# Fitting a minibinder to a nitrile hydratase beta subunit domain

An arginine stands out in a loop of this site, offering a positive charge, hydrogen bonds and a long side chain to pack against. It belongs to the target, a bacterial nitrile hydratase beta subunit domain-containing protein.

Target sequence: MASNEKYQLGELVRIRVGVPPTHFRTPEYIQGKQGKIATLWGAFPNPESLAYGGNGLPAQPLYQVEFPQTDLWQDYKGLASDMLLIDVYENWLEKI

Starting minibinder, 79 residues: QRVRLVREGRWSDRDGYAVVIRGFEIPHDDGSTTWRLIITYSDRGNVKPFPQNVEVNSAELFERLVRAFSAELDRRLNR

Each step makes one mutation in the binder and compares the variant with the running best. All structures and binding effects here are computed, not measured.

## The helix and the loop before strand 4

Problem: What does Glu72Asp, a shorter acid in the binder's helix, do?

Solution: Predicted affinity decreases. Glutamate lies against target Phe24 and Glu28 and hydrogen-bonds to the Glu28 backbone. Aspartate loses these contacts, probably for lack of reach, yet stays near Glu28's like charge.

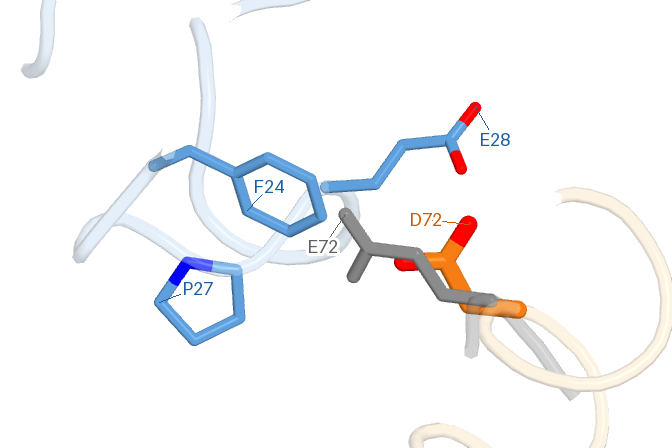
Glu72Asp, with the old side chain gray, the new one orange, and target Phe24, Pro27 and Glu28 blue. Dashes in these pictures mark polar contacts in a single prediction; the description keeps to bonds found in a majority of the models.

Problem: How does Lys48Phe fare in the loop before the binder's strand 4?

Solution: It gives a better predicted binder and becomes the running best. Lysine only grazes target Arg25 and Leu50, whereas phenylalanine rests on Leu50 and Ala51, a nonpolar patch that likely suits a ring better than a charge. Binder Phe50 also gains contact with target Trp41 and Leu62.

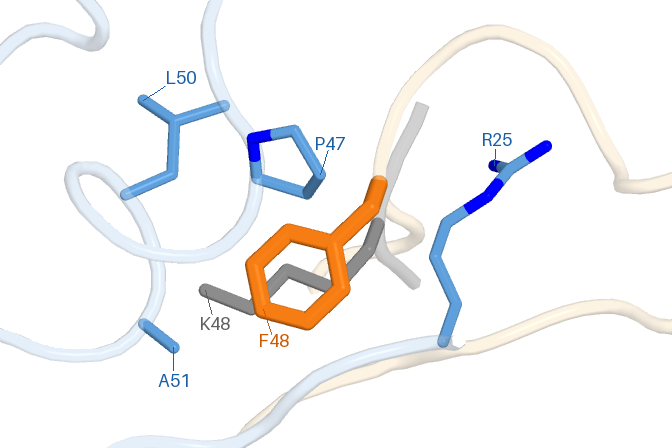
Lys48Phe beside target Arg25, Pro47, Leu50 and Ala51.

## Around the ends of strand 4

Problem: What comes of Asn57Trp, in the loop after that strand?

Solution: Predicted affinity is about the same, so Asn57 stays. Both residues touch target Asp82 and hydrogen-bond to the Met83 backbone, tryptophan through its own backbone. Its added packing against Met83 brings no clear benefit.

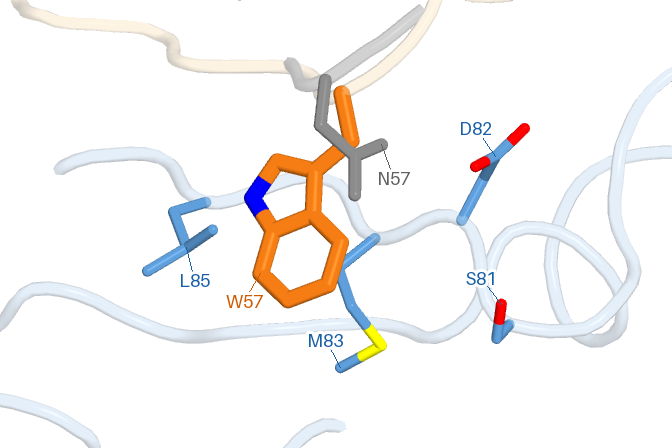
Asn57Trp with target Ser81, Asp82, Met83 and Leu85.

Problem: Does Leu61Ile, which moves a side-chain branch early in the helix, matter?

Solution: Yes, the variant is a poorer predicted binder. Isoleucine keeps leucine's contacts with target Gln69, Trp73 and Tyr76 but loses Asp82 and Met83, and binder Asn57 and Ser58 lose hydrogen bonds. Shape seems to count here as well as hydrophobicity.

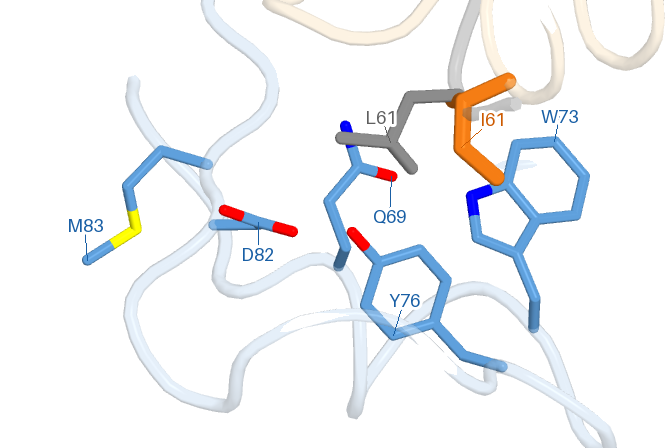
Leu61Ile among target Gln69, Trp73, Tyr76, Asp82 and Met83.

Problem: What happens with Pro51Gln, just before strand 4?

Solution: Predicted affinity decreases sharply. Neither residue makes much contact with the target, but binder Phe50 loses its backbone hydrogen bond to target Arg25, and binder Gln52 stops packing against that arginine. Proline's rigid ring may hold these neighbours in place.

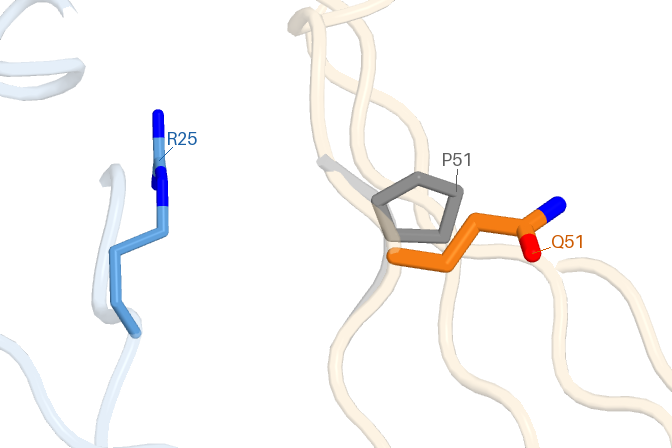
Pro51Gln near target Arg25.

Problem: How does the design respond to Arg64Asn in its helix?

Solution: Predicted affinity hardly moves, and Arg64 is retained. Asparagine still touches target Trp73 but gives up packing on Asp75 and Tyr76, along with the salt bridge and hydrogen bond to Asp75. These may be worth little, or a new bond from binder Ser58 to target Asp82 may compensate.

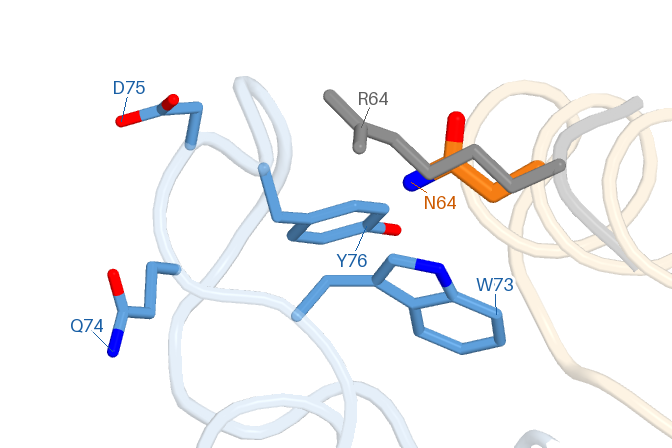
Arg64Asn alongside target Trp73, Gln74, Asp75 and Tyr76.

Problem: What about Ser58Tyr, in the loop leading into the helix?

Solution: This is a far poorer predicted binder. Serine hydrogen-bonds to target Tyr76, while the tyrosine variant cannot be placed on the target with confidence. Crowding by the large ring is plausible, but there are no reliable contacts to confirm it.

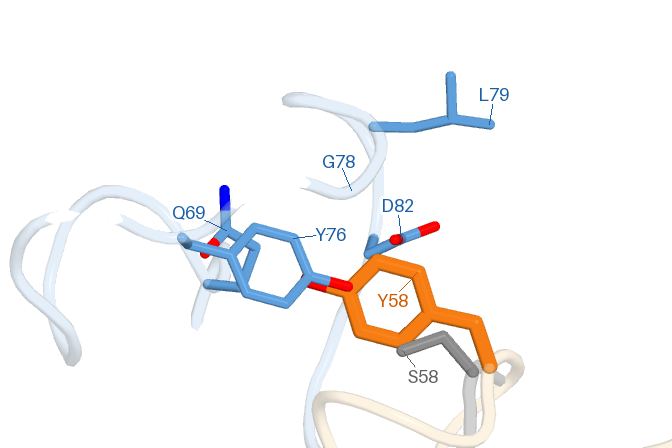
Ser58Tyr laid onto the earlier design's pose, with target Gln69, Tyr76, Gly78, Leu79 and Asp82.

Problem: In the same loop, what does Asn57Val do?

Solution: A large decrease in predicted affinity follows. Valine only brushes target Asp82 and lacks the hydrogen bond to the Met83 backbone that both asparagine and tryptophan make. Binder Asn53 also loses its backbone pairing with target Asp87, suggesting that branching close to the main chain disturbs this whole stretch.

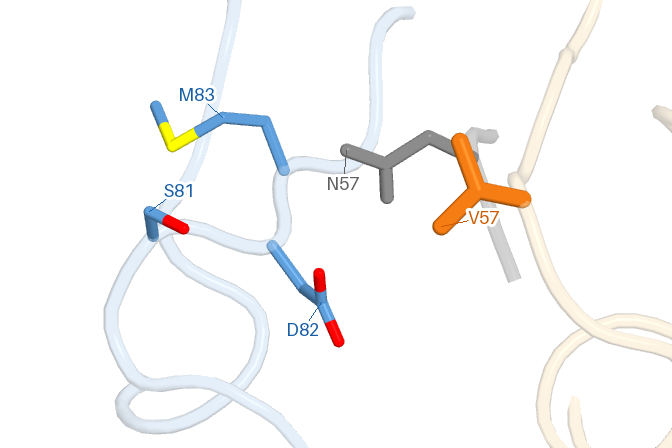
Asn57Val with target Ser81, Asp82 and Met83.

## Strand 4 and the neighbouring helix

Problem: How does Glu55Trp, a large aromatic on strand 4, compare?

Solution: It makes a poorer predicted binder. The backbone hydrogen bond with target Leu85 survives, and the ring adds packing on that residue. However, binder Phe50 loses target Trp41 and Leu62, which may outweigh the local gain.

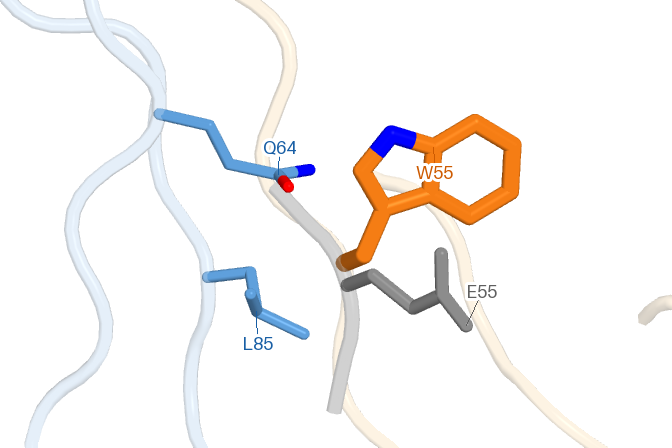
Glu55Trp beside target Gln64 and Leu85.

Problem: What is the effect of Asn53Ser on the same strand?

Solution: Predicted affinity decreases. Both residues hydrogen-bond to target Asp87 through their backbone, so the contacts do not explain the difference.

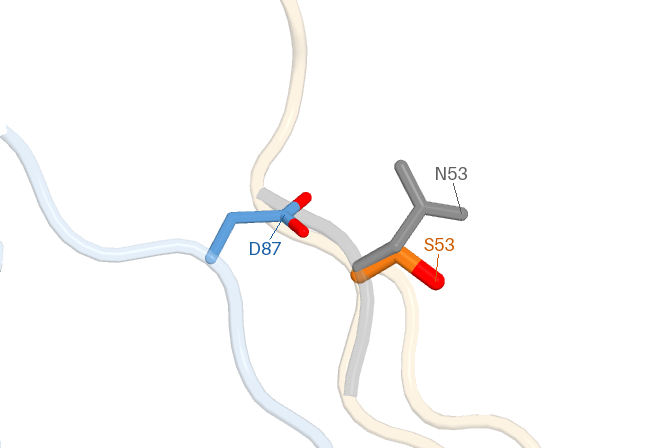
Asn53Ser opposite target Asp87.

Problem: Where does Leu61Val, a smaller hydrophobic residue in the helix, rank?

Solution: It is a poorer predicted binder than the running best. Valine reaches target Gln69 and Tyr76 but loses Trp73, Asp82 and Met83. As with isoleucine, hydrogen bonds from binder Asn57 and Ser58 disappear. Leucine, branching farther from the backbone, appears to fill this space better.

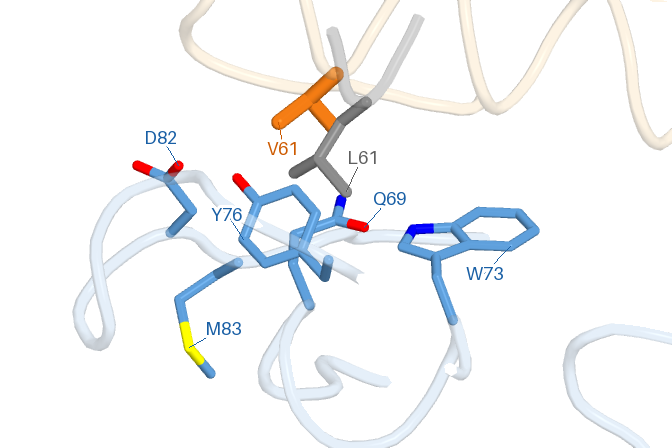
Leu61Val among target Gln69, Trp73, Tyr76, Asp82 and Met83.

Problem: What follows from Gln52His on strand 4?

Solution: Predicted affinity decreases greatly. Glutamine hydrogen-bonds to the backbones of target Arg25 and Asp87 and lies against Arg25 and Ile86. Histidine retains only the Ile86 contact, so its ring apparently cannot bridge these separate parts of the target chain.

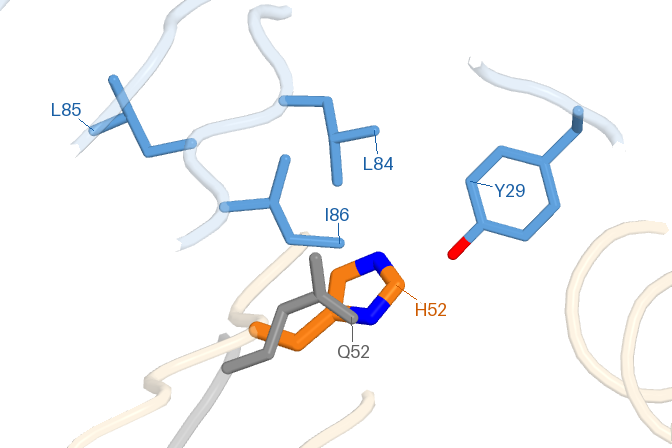
Gln52His, with the old binder laid onto the new pose, near target Tyr29, Leu84, Leu85 and Ile86.

Problem: And Gln52Glu, which keeps the shape but adds a charge?

Solution: The result is a poorer predicted binder. Glutamate touches target Arg25 and Asp87 and forms a salt bridge with Arg25, but the hydrogen bonds to their backbones are gone. An amide can both donate and accept such bonds, which seems more valuable here than charge pairing.

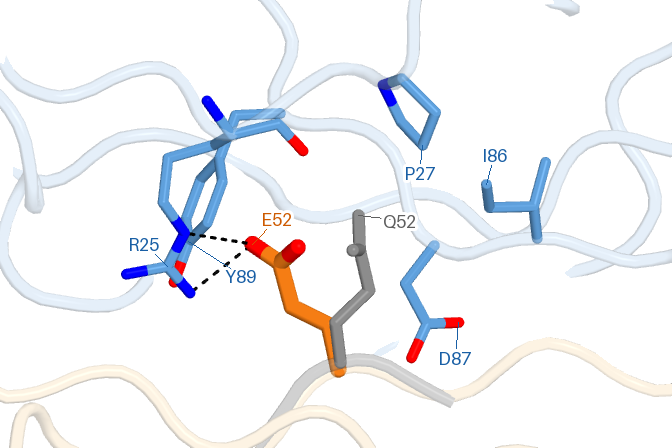
Gln52Glu with target Arg25, Pro27, Ile86, Asp87 and Tyr89.

## The helix beside target Phe24

Problem: What does reversing a charge with Glu72Lys do?

Solution: Predicted affinity decreases steeply. In the running best, glutamate contacts target Pro27 and Glu28 and bonds to the Glu28 backbone. Lysine might seem a natural partner for that acid, but the variant has no dependable modelled pose, leaving the cause uncertain. Taken with aspartate, it suggests that glutamate's fit outweighs the repulsion.

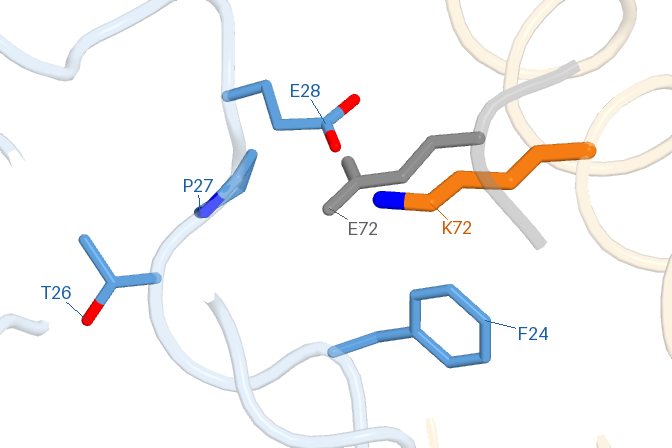
Glu72Lys near target Phe24, Thr26, Pro27 and Glu28.

Problem: One helical turn along, how does Arg76Ile fare?

Solution: Predicted affinity increases, and Ile76 joins Phe48 in the running best. Isoleucine drops arginine's hydrogen bond to the backbone of target Phe24 but still packs against that residue, as binder Tyr41 now does too. A compact nonpolar group may suit the aromatic ring better, although contacts also shift elsewhere, with gains at binder Asn57 and losses at Phe50 and Gln52.

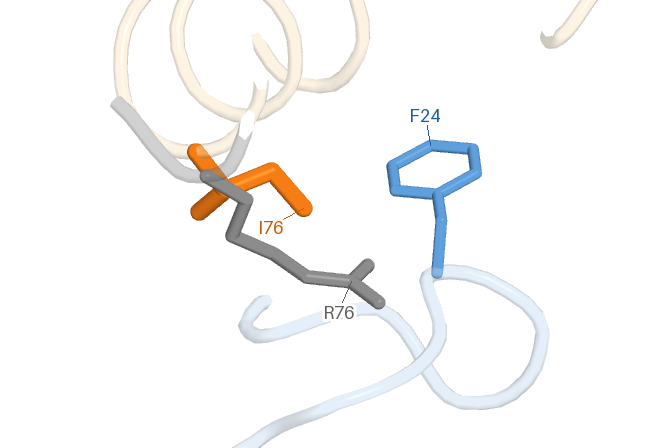
Arg76Ile beside target Phe24.

## Facing target Arg25 and Asp87

Problem: What does Pro49Asp change in the loop before strand 4?

Solution: Predicted affinity is essentially level, so Pro49 remains. Proline's contact with target Leu50 gives way to packing on Arg25 and Pro47, a salt bridge with Arg25 and a hydrogen bond to Tyr89. The cost of stripping water from a charge may cancel these gains.

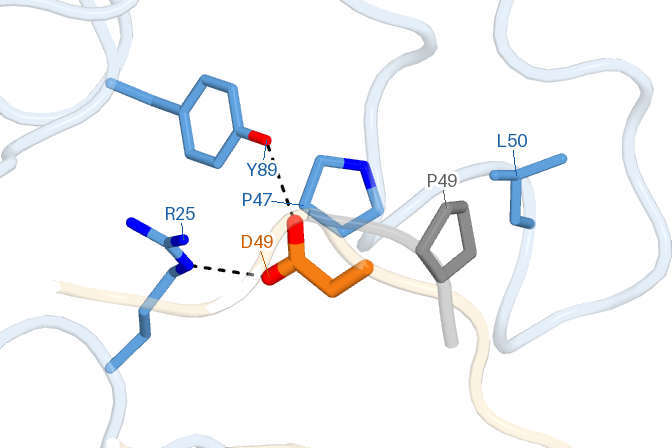
Pro49Asp with target Arg25, Pro47, Leu50 and Tyr89.

Problem: How does Asn53Gln, a longer amide on strand 4, perform?

Solution: This step yields a poorer predicted binder. As with serine, the backbone bonds to target Asp87 persist, and the contacts offer no clear reason for preferring asparagine.

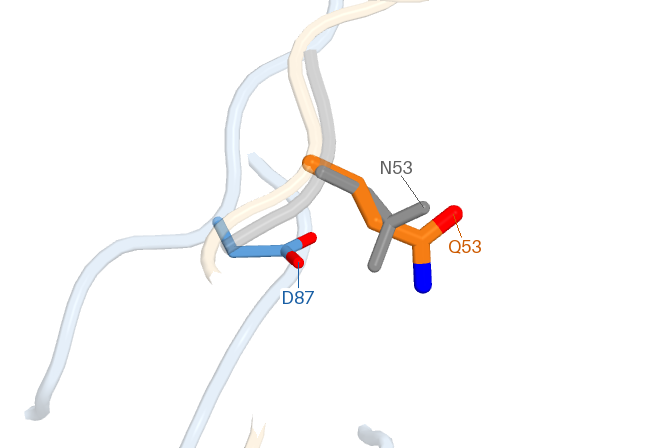
Asn53Gln opposite target Asp87.

## The whole interface

The best design overall carries Lys48Phe and Arg76Ile. It is a far better predicted binder than the start, and its interface is modelled with confidence.

Final sequence: QRVRLVREGRWSDRDGYAVVIRGFEIPHDDGSTTWRLIITYSDRGNVFPFPQNVEVNSAELFERLVRAFSAELDRILNR

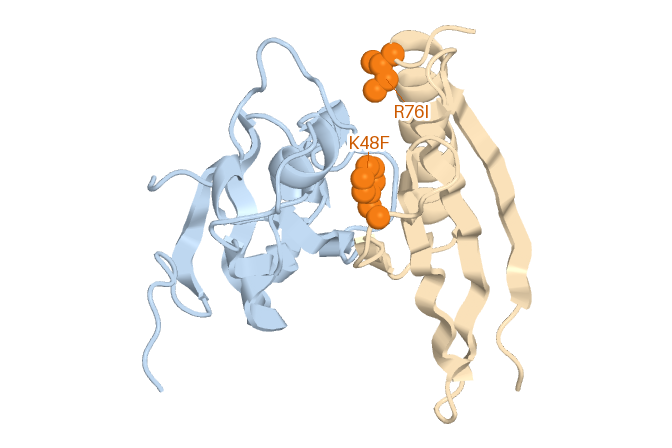
The final complex, with the target pale blue, the binder pale orange, and the Lys48Phe and Arg76Ile side chains as orange spheres.

The predictions favor a binder whose strand 4 pairs its backbone with target Leu85 and Asp87, flanked by nonpolar packing. On the binder, that means an aromatic ring at 48 for target Leu50 and Ala51, a compact hydrophobic residue at 76 for target Phe24, and leucine at 61 near target Asp82 and Met83.

Among the binder's polar residues, they favor Gln52 to bridge the backbones of target Arg25 and Asp87, Glu72 to reach the backbone of target Glu28, and a residue at 57 that preserves the bond to target Met83. Binder Pro51, Asn53, Glu55 and Ser58 are also preferred over the alternatives tried, while positions 49 and 64 each tolerate a quite different side chain.

The changes to avoid in the binder are valine at 57, valine or isoleucine at 61, large aromatics at 55 or 58, and trading a hydrogen bond to the target's backbone for an appealing charge at 52 or 72. On this surface, an added salt bridge does not by itself increase predicted affinity.